# Fitting an antibody to a Pseudomonas secretion protein

An arginine, long and positively charged, projects from a strand at this site on the type II and III secretion system protein of Pseudomonas. The binder is an antibody Fv, with its heavy chain (HC) and light chain (LC) each numbered sequentially. Every structure and binding outcome here comes from computation, not measurement.

Target sequence: MRWKIALLLLASASAASVQAADLKFSSAVDFTKMEVLLKDDQGANPDLVHLSVALAPAATERARAISLEALGQPLNLSINGQHISTGTVRSELGGELRITMSRSVAKRLLPTLID

Starting antibody: VH: QVQLVQSGAEVKKPGSSVKVSCKASGGSIISLAISWVRQAPGQGLEWMGWIVPVIGAINYAQKFQGRVIITADESSNTAYMELNSLKSEDTAVYYCAKDPRDYNFVIFKVNAFAFDIWGQGTMVTVSS VL: DIVLTQTPLSLPVSLGDQASISCRSSQSLVTIFGNNALHWYLQKPGQSPKLLIYKASNRHSGVPDRFSGSGSGTDFTLKISRVEAEDLGVYFCSQSLQWPNVTFGAGTKLELK

Backbone model:
């Protein structure tokens, strides 16, 4: 398995010269269940979309290991080749996750989830 | 351990607004999910809305949509709930409360949305 | 919104009694993860609510093992095996299936006979 820490040449937004870790999912292999709420009239921020996922066992361990190693450091998240976001890992990930994304990212991602 | 300390009791006239504060200590408000829950005298609990600053999430219960504004200020480590166009039936104790787990930016473990830490409550009395 | 119906609304007991409180949901509370988005709180007079049970059956840290939660889907029960004076107050169930929307039951007052 080849894990690339995002090149040290691309420092995180904190101006630190720390390589970002990569967490990459393939929904066909890695997601055993997924759910998205596409519309919520109660939301104050209409640009947000939330995806809930249950991970397969191997993907759960991968997410746990990568997030633990990257605690306090930036993490690049991608799904099906689509970049979702980069942010600081504050806690260990597990097999039952929520993923928040912009509407524009969701428009690119969601069609790929039903293939 | 996180603690939530709320602003003091308020007496308001109908038609006015109130803004209740909820200061966090022992943790950063940026990564918390803060909900506001009210309880009219002798009545049950009613969820009003929430904010999760790190993911930019803000949602309001339908009953309060258009009258409630929930905000957070990272520099003071404080969340706020403002309720506008007050009526006598808005007389209640207002609580802030948090979900058990800290939130990550964008990707996080599913939280229970079971409130493990509550502020002490703020009595708001609306009378003419 | 999901409606939670608690019964009874008032439950008189003697100290040492077993107590049982019901919460019924208008919709199934089972999540895609197979757990139940149903939680229990105790509010003592003049105090903020305290979390007792989350996800139907998990005791929150520091909650005595005389408290237990059970049920799935639409029907849930909180049991207290031996009521103590410190257990008196109002018990609320809540649901979080429609995250972030939370609704509460009307409450069950546990009080001395």

Each round is compared with the parent sequence, the best design so far.

Round 1. What happens with HC valine 106 to histidine and LC isoleucine 32 to tyrosine? Val106 packs against target Ser85 and pairs backbones with Thr100. Ile32 meets target Lys33, Glu35 and Ser52. Result: a predicted loss. His106 adds contact with target Leu77 and a hydrogen bond to Ser85, while Tyr32 reaches the Met34 backbone but leaves Ser52. Added bulk may fit poorly at either position.

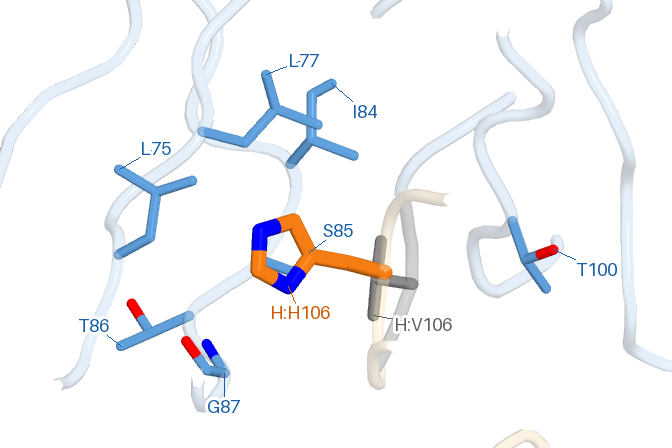
HC valine 106 to histidine near target Ser85 and Thr100, with the old side chain gray, the new one orange and target residues blue. The close-ups each come from a single predicted structure, whose polar contacts are dashed; the description keeps to bonds found in a majority of the models.

Round 2. How do HC isoleucine 107 to valine and HC phenylalanine 113 to tyrosine fare? Both lie in CDR-H3, where Ile107 nestles among target Leu77, Leu93, Leu97 and Ile99, and Phe113 grazes Arg98. Result: the pair is predicted to bind worse. Tyr113 still grazes target Arg98, but Val107 only brushes Leu97 and Arg98. Valine is probably too short for this hydrophobic pocket.

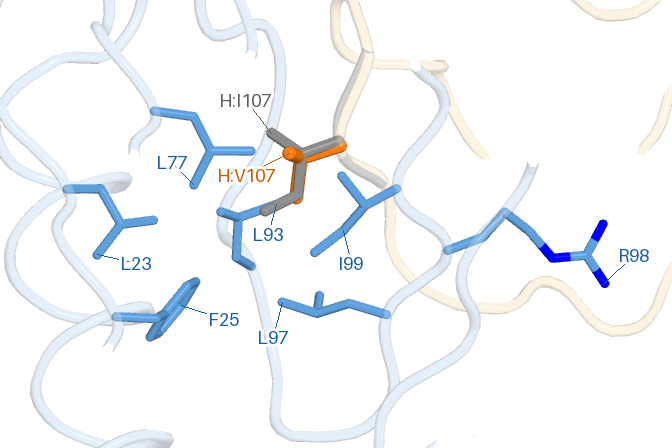
HC isoleucine 107 to valine among target Leu77, Leu93, Leu97 and Ile99.

Round 3. What about HC phenylalanine 108 to glutamate, with LC isoleucine 32 to tyrosine? Phe108 lies against target Arg98 and pairs with its backbone, while Ile32 sits by Glu35 and Ser52. Result: a large predicted loss. The complex cannot be modelled reliably, so there are no new contacts to interpret. An opposite charge near arginine sounds attractive, but may not replace a ring's packing.

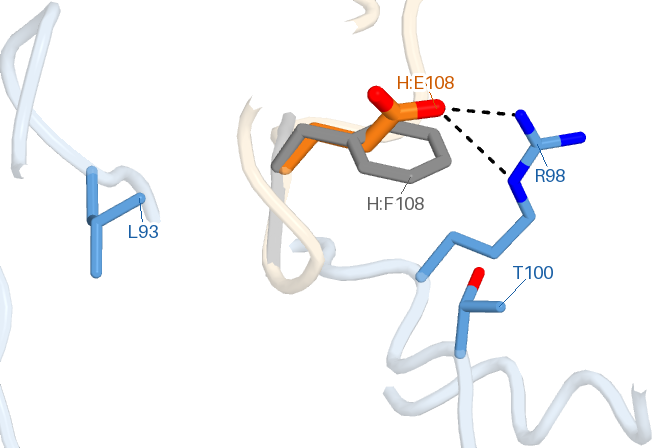
HC phenylalanine 108 to glutamate beside target Arg98 and Thr100.

Round 4. What comes of HC glycine 56 to proline and HC lysine 109 to asparagine? Gly56, in CDR-H2, bonds to target Asn45 through its backbone. Lys109 rests on target Leu93 and Gly94. Result: the predicted effect is positive, and both swaps join the parent sequence. Asn109 keeps target Leu93 and hydrogen-bonds to the backbone of Glu92 and Gly94, while Pro56 gives up Asn45 and skims Leu48. The short amide plausibly suits this target loop, though proline may also help by stiffening CDR-H2.

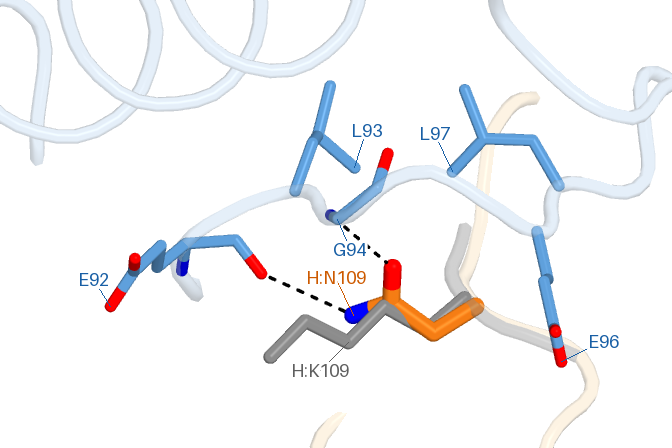
HC lysine 109 to asparagine by target Glu92, Leu93 and Gly94.

Round 5. What follows from HC isoleucine 30 to valine and HC isoleucine 107 to leucine? Ile30, in CDR-H1, hardly reaches target Arg90, and Ile107 occupies the hydrophobic pocket. Result: this design is far inferior by the score. Both new residues keep the same partners, so the contacts offer no explanation. Isoleucine's branching near the backbone may matter along with its length.

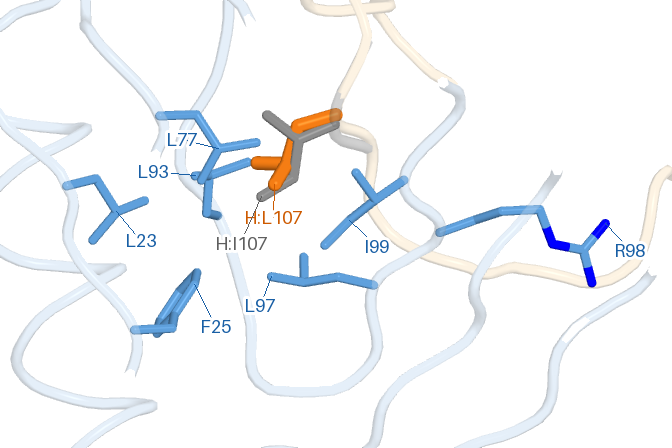
HC isoleucine 107 to leucine among target Leu77, Leu93, Leu97 and Ile99.

Round 6. How about HC asparagine 109 to leucine and LC asparagine 35 to tyrosine? Asn109 bonds to the backbone of target Glu92 and Gly94, and Asn35, in CDR-L1, bonds to Glu96. Result: the swaps are expected to reduce affinity sharply. Leu109 merely packs against target Leu93 and Gly94, Tyr35 grazes Glu96, and HC Ile107 loses target Ile99. Forfeiting both asparagines' hydrogen bonds is a likely cause.

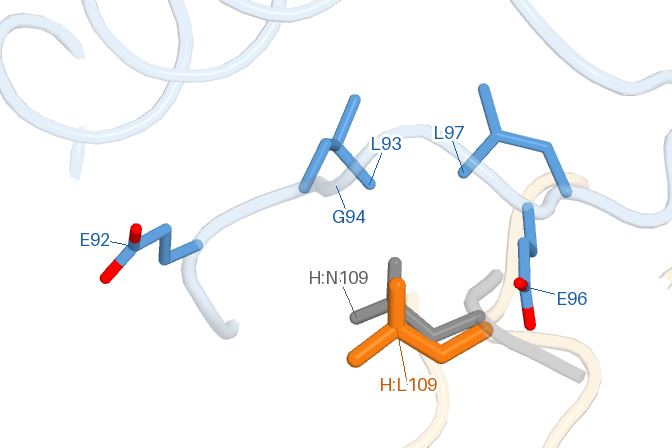
HC asparagine 109 to leucine by target Glu92, Leu93 and Gly94.

Round 7. What do HC asparagine 104 to tyrosine and HC phenylalanine 105 to threonine do? Asn104 hydrogen-bonds with target Arg90 and Ser91. Phe105 covers target Leu75, Leu77 and Ser85 through Gly87. Result: predicted binding is much worse. No dependable arrangement of the complex emerges, perhaps because a polar anchor and a broad packing surface vanish together.

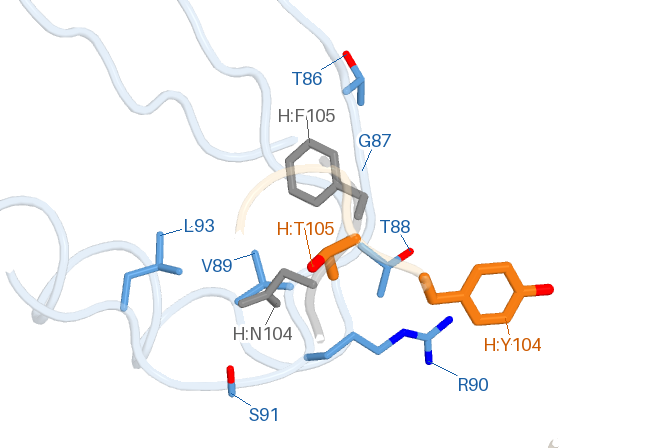
HC asparagine 104 to tyrosine and phenylalanine 105 to threonine near target Thr86, Gly87, Arg90 and Ser91.

Round 8. Where do LC asparagine 35 to serine and LC tryptophan 99 to phenylalanine lead? Asn35 bonds to target Glu96, and Trp99, in CDR-L3, leans on Arg98. Result: the predicted effect is negative. Ser35 has no lasting target contact, and Phe99 scarcely meets Arg98. Both replacements may fall short of their partners.

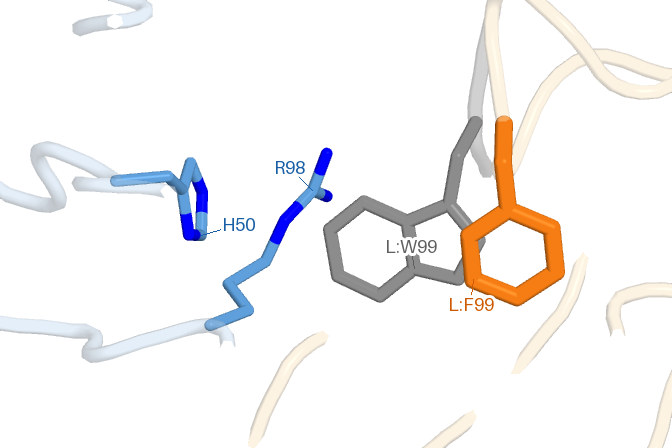
LC tryptophan 99 to phenylalanine near target His50 and Arg98.

Round 9. What happens with HC isoleucine 30 to glutamate and HC phenylalanine 105 to aspartate? Ile30 brushes target Arg90, while Phe105 spans the patch from Leu75 to Gly87. Result: a steep predicted loss. Glu30 finds no stable partner, Asp105 keeps only target Gly87, and HC Asn104 loses a hydrogen bond to target Ser91. A small charged group probably cannot cover this uncharged patch.

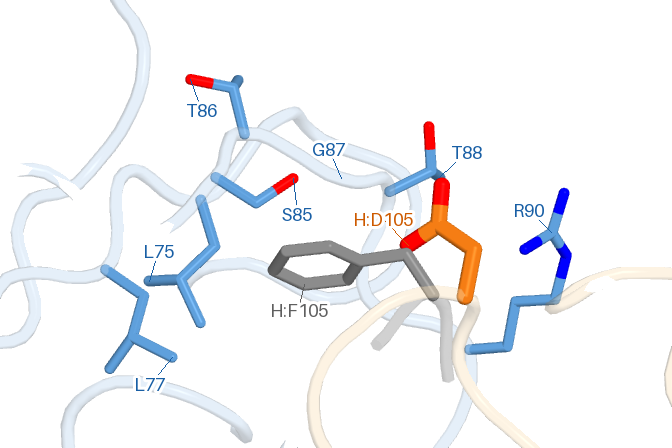
HC phenylalanine 105 to aspartate near target Leu75, Leu77, Thr86 and Gly87.

Round 10. How do HC phenylalanine 108 to tyrosine and LC tryptophan 99 to tyrosine perform? Both original rings press against target Arg98. Result: the design is superior by the score and becomes the parent sequence. Both tyrosines keep that packing, and Tyr108 adds a hydrogen bond to target Thr100, though HC Asp102 and Val106 each shed a contact. Rings suit arginine's flat, charged end, and the added hydroxyl at HC 108 may explain the predicted gain.

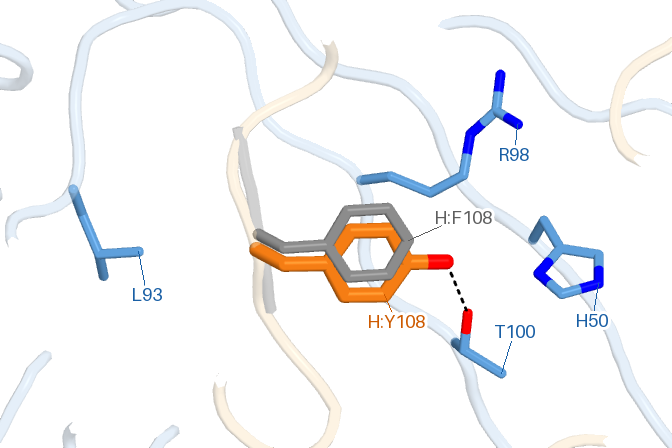
HC phenylalanine 108 to tyrosine beside target Arg98 and Thr100.

Round 11. What about HC serine 31 to asparagine with LC asparagine 58 to aspartate? Ser31, in CDR-H1, lightly touches target Arg90, and Asn58, in CDR-L2, has no regular partner. Result: this pair is expected to reduce affinity. Asn31 settles against target Arg90 while HC Val54 loses it, and Asp58 stays unengaged. One contact may simply displace another.

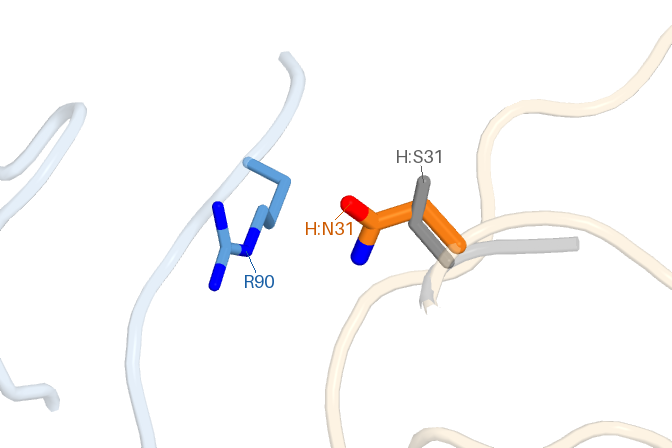
HC serine 31 to asparagine next to target Arg90.

Round 12. And HC serine 31 to asparagine with LC proline 100 to methionine? Ser31 grazes target Arg90, and Pro100 grazes Gly43. Result: the design is inferior by the score. Asn31 packs and hydrogen-bonds with target Arg90, but Met100 makes no consistent contact and LC Asn101 leaves target Gln42. Removing proline may loosen CDR-L3, although Asn31, present in this predicted loss and the previous one, could also be responsible.

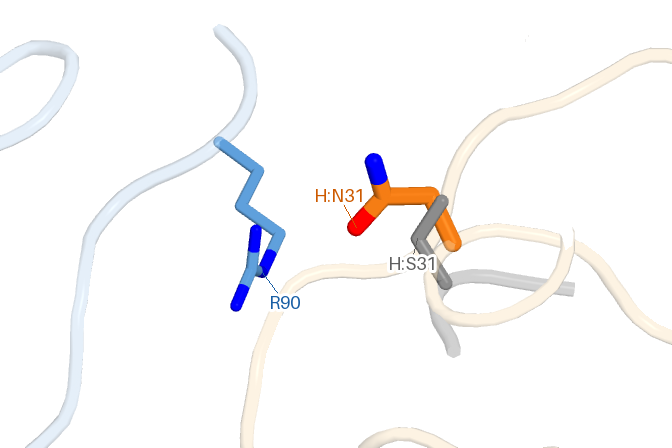
HC serine 31 to asparagine alongside target Arg90.

Round 13. What comes of HC arginine 101 to asparagine and HC valine 106 to glycine? Arg101 has no persistent target contact. Val106 touches target Ser85 and pairs backbones with Thr100. Result: a predicted gain, and both swaps carry forward. Asn101 stays unengaged, and Gly106 keeps only the backbone pairing. Backbone bonds appear from HC Asp102 to target Ser91 and from LC Tyr99 to target Arg98, and LC Gln98 meets target Leu37. Less bulk may let CDR-H3 settle, consistent with the histidine in round 1, but neither swap is tested alone.

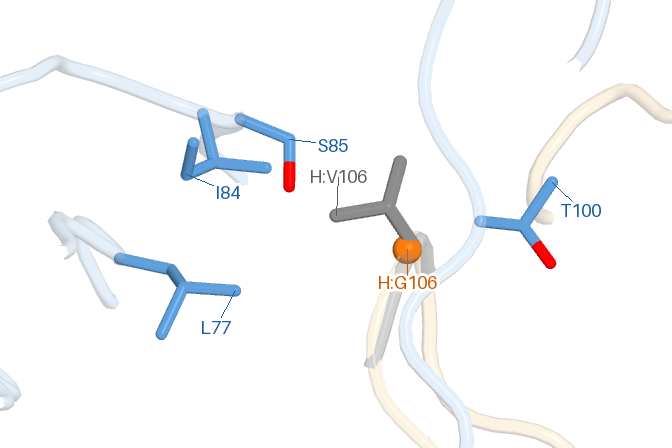
HC valine 106 to glycine near target Ser85 and Thr100.

Round 14. How do HC aspartate 102 to threonine and HC tyrosine 108 to serine fare? Asp102 packs and bonds with target Ser91, while Tyr108 engages Arg98 and Thr100. Result: the pair is predicted to bind worse. Thr102 packs against target Arg90 and Ser91 without the hydrogen bond. Ser108 retains only its backbone pairing with target Arg98, suggesting that a hydroxyl needs the ring to be useful here.

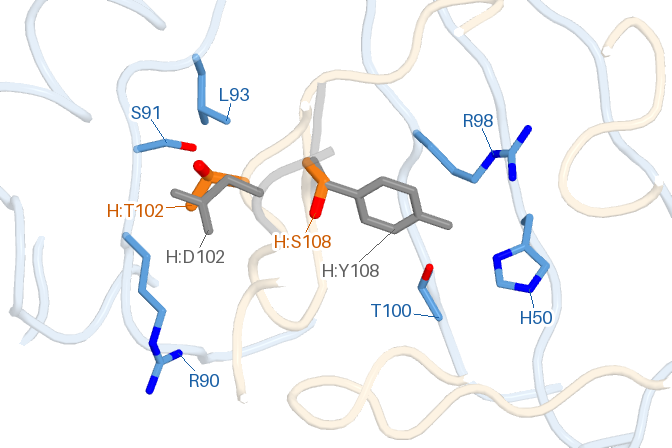
HC aspartate 102 to threonine and tyrosine 108 to serine near target Arg90, Ser91, Arg98 and Thr100.

The best design comes from round 13 and is predicted to bind far better than the start, with a confidently modelled interface. It carries HC Pro56, Asn101, Gly106, Tyr108 and Asn109, plus LC Tyr99.

Final antibody: VH: QVQLVQSGAEVKKPGSSVKVSCKASGGSIISLAISWVRQAPGQGLEWMGWIVPVIPAINYAQKFQGRVIITADESSNTAYMELNSLKSEDTAVYYCAKDPNDYNFGIYNVNAFAFDIWGQGTMVTVSS VL: DIVLTQTPLSLPVSLGDQASISCRSSQSLVTIFGNNALHWYLQKPGQSPKLLIYKASNRHSGVPDRFSGSGSGTDFTLKISRVEAEDLGVYFCSQSLQYPNVTFGAGTKLELK

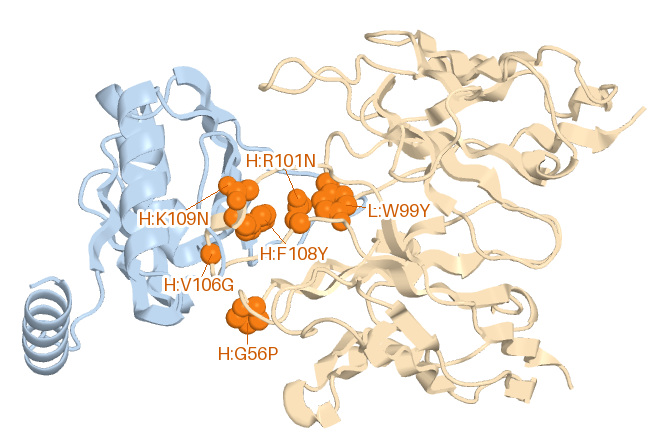
The final complex, with the target pale blue, the binder pale orange and side chains that differ from the start as orange spheres.

So what does this target want? The predictions favor a CDR-H3 that pairs its backbone at HC 106, 108 and 110 with target Thr100, Arg98 and Glu96. Along it, they favor isoleucine at HC 107 for the hydrophobic pocket, phenylalanine at HC 105 over the neighboring patch, and asparagines at HC 104 and 109 for the target loop from Arg90 to Gly94. Tyrosines suit HC 108 and LC 99, near target Arg98, and glycine suits HC 106.

Since every swap comes paired, these preferences are inferences. With that caution, the predictions argue against small or acidic replacements for the rings at HC 105 and 108, valine or leucine at HC 107, extra bulk at HC 106 or LC 32, and trading away the hydrogen-bonding asparagines.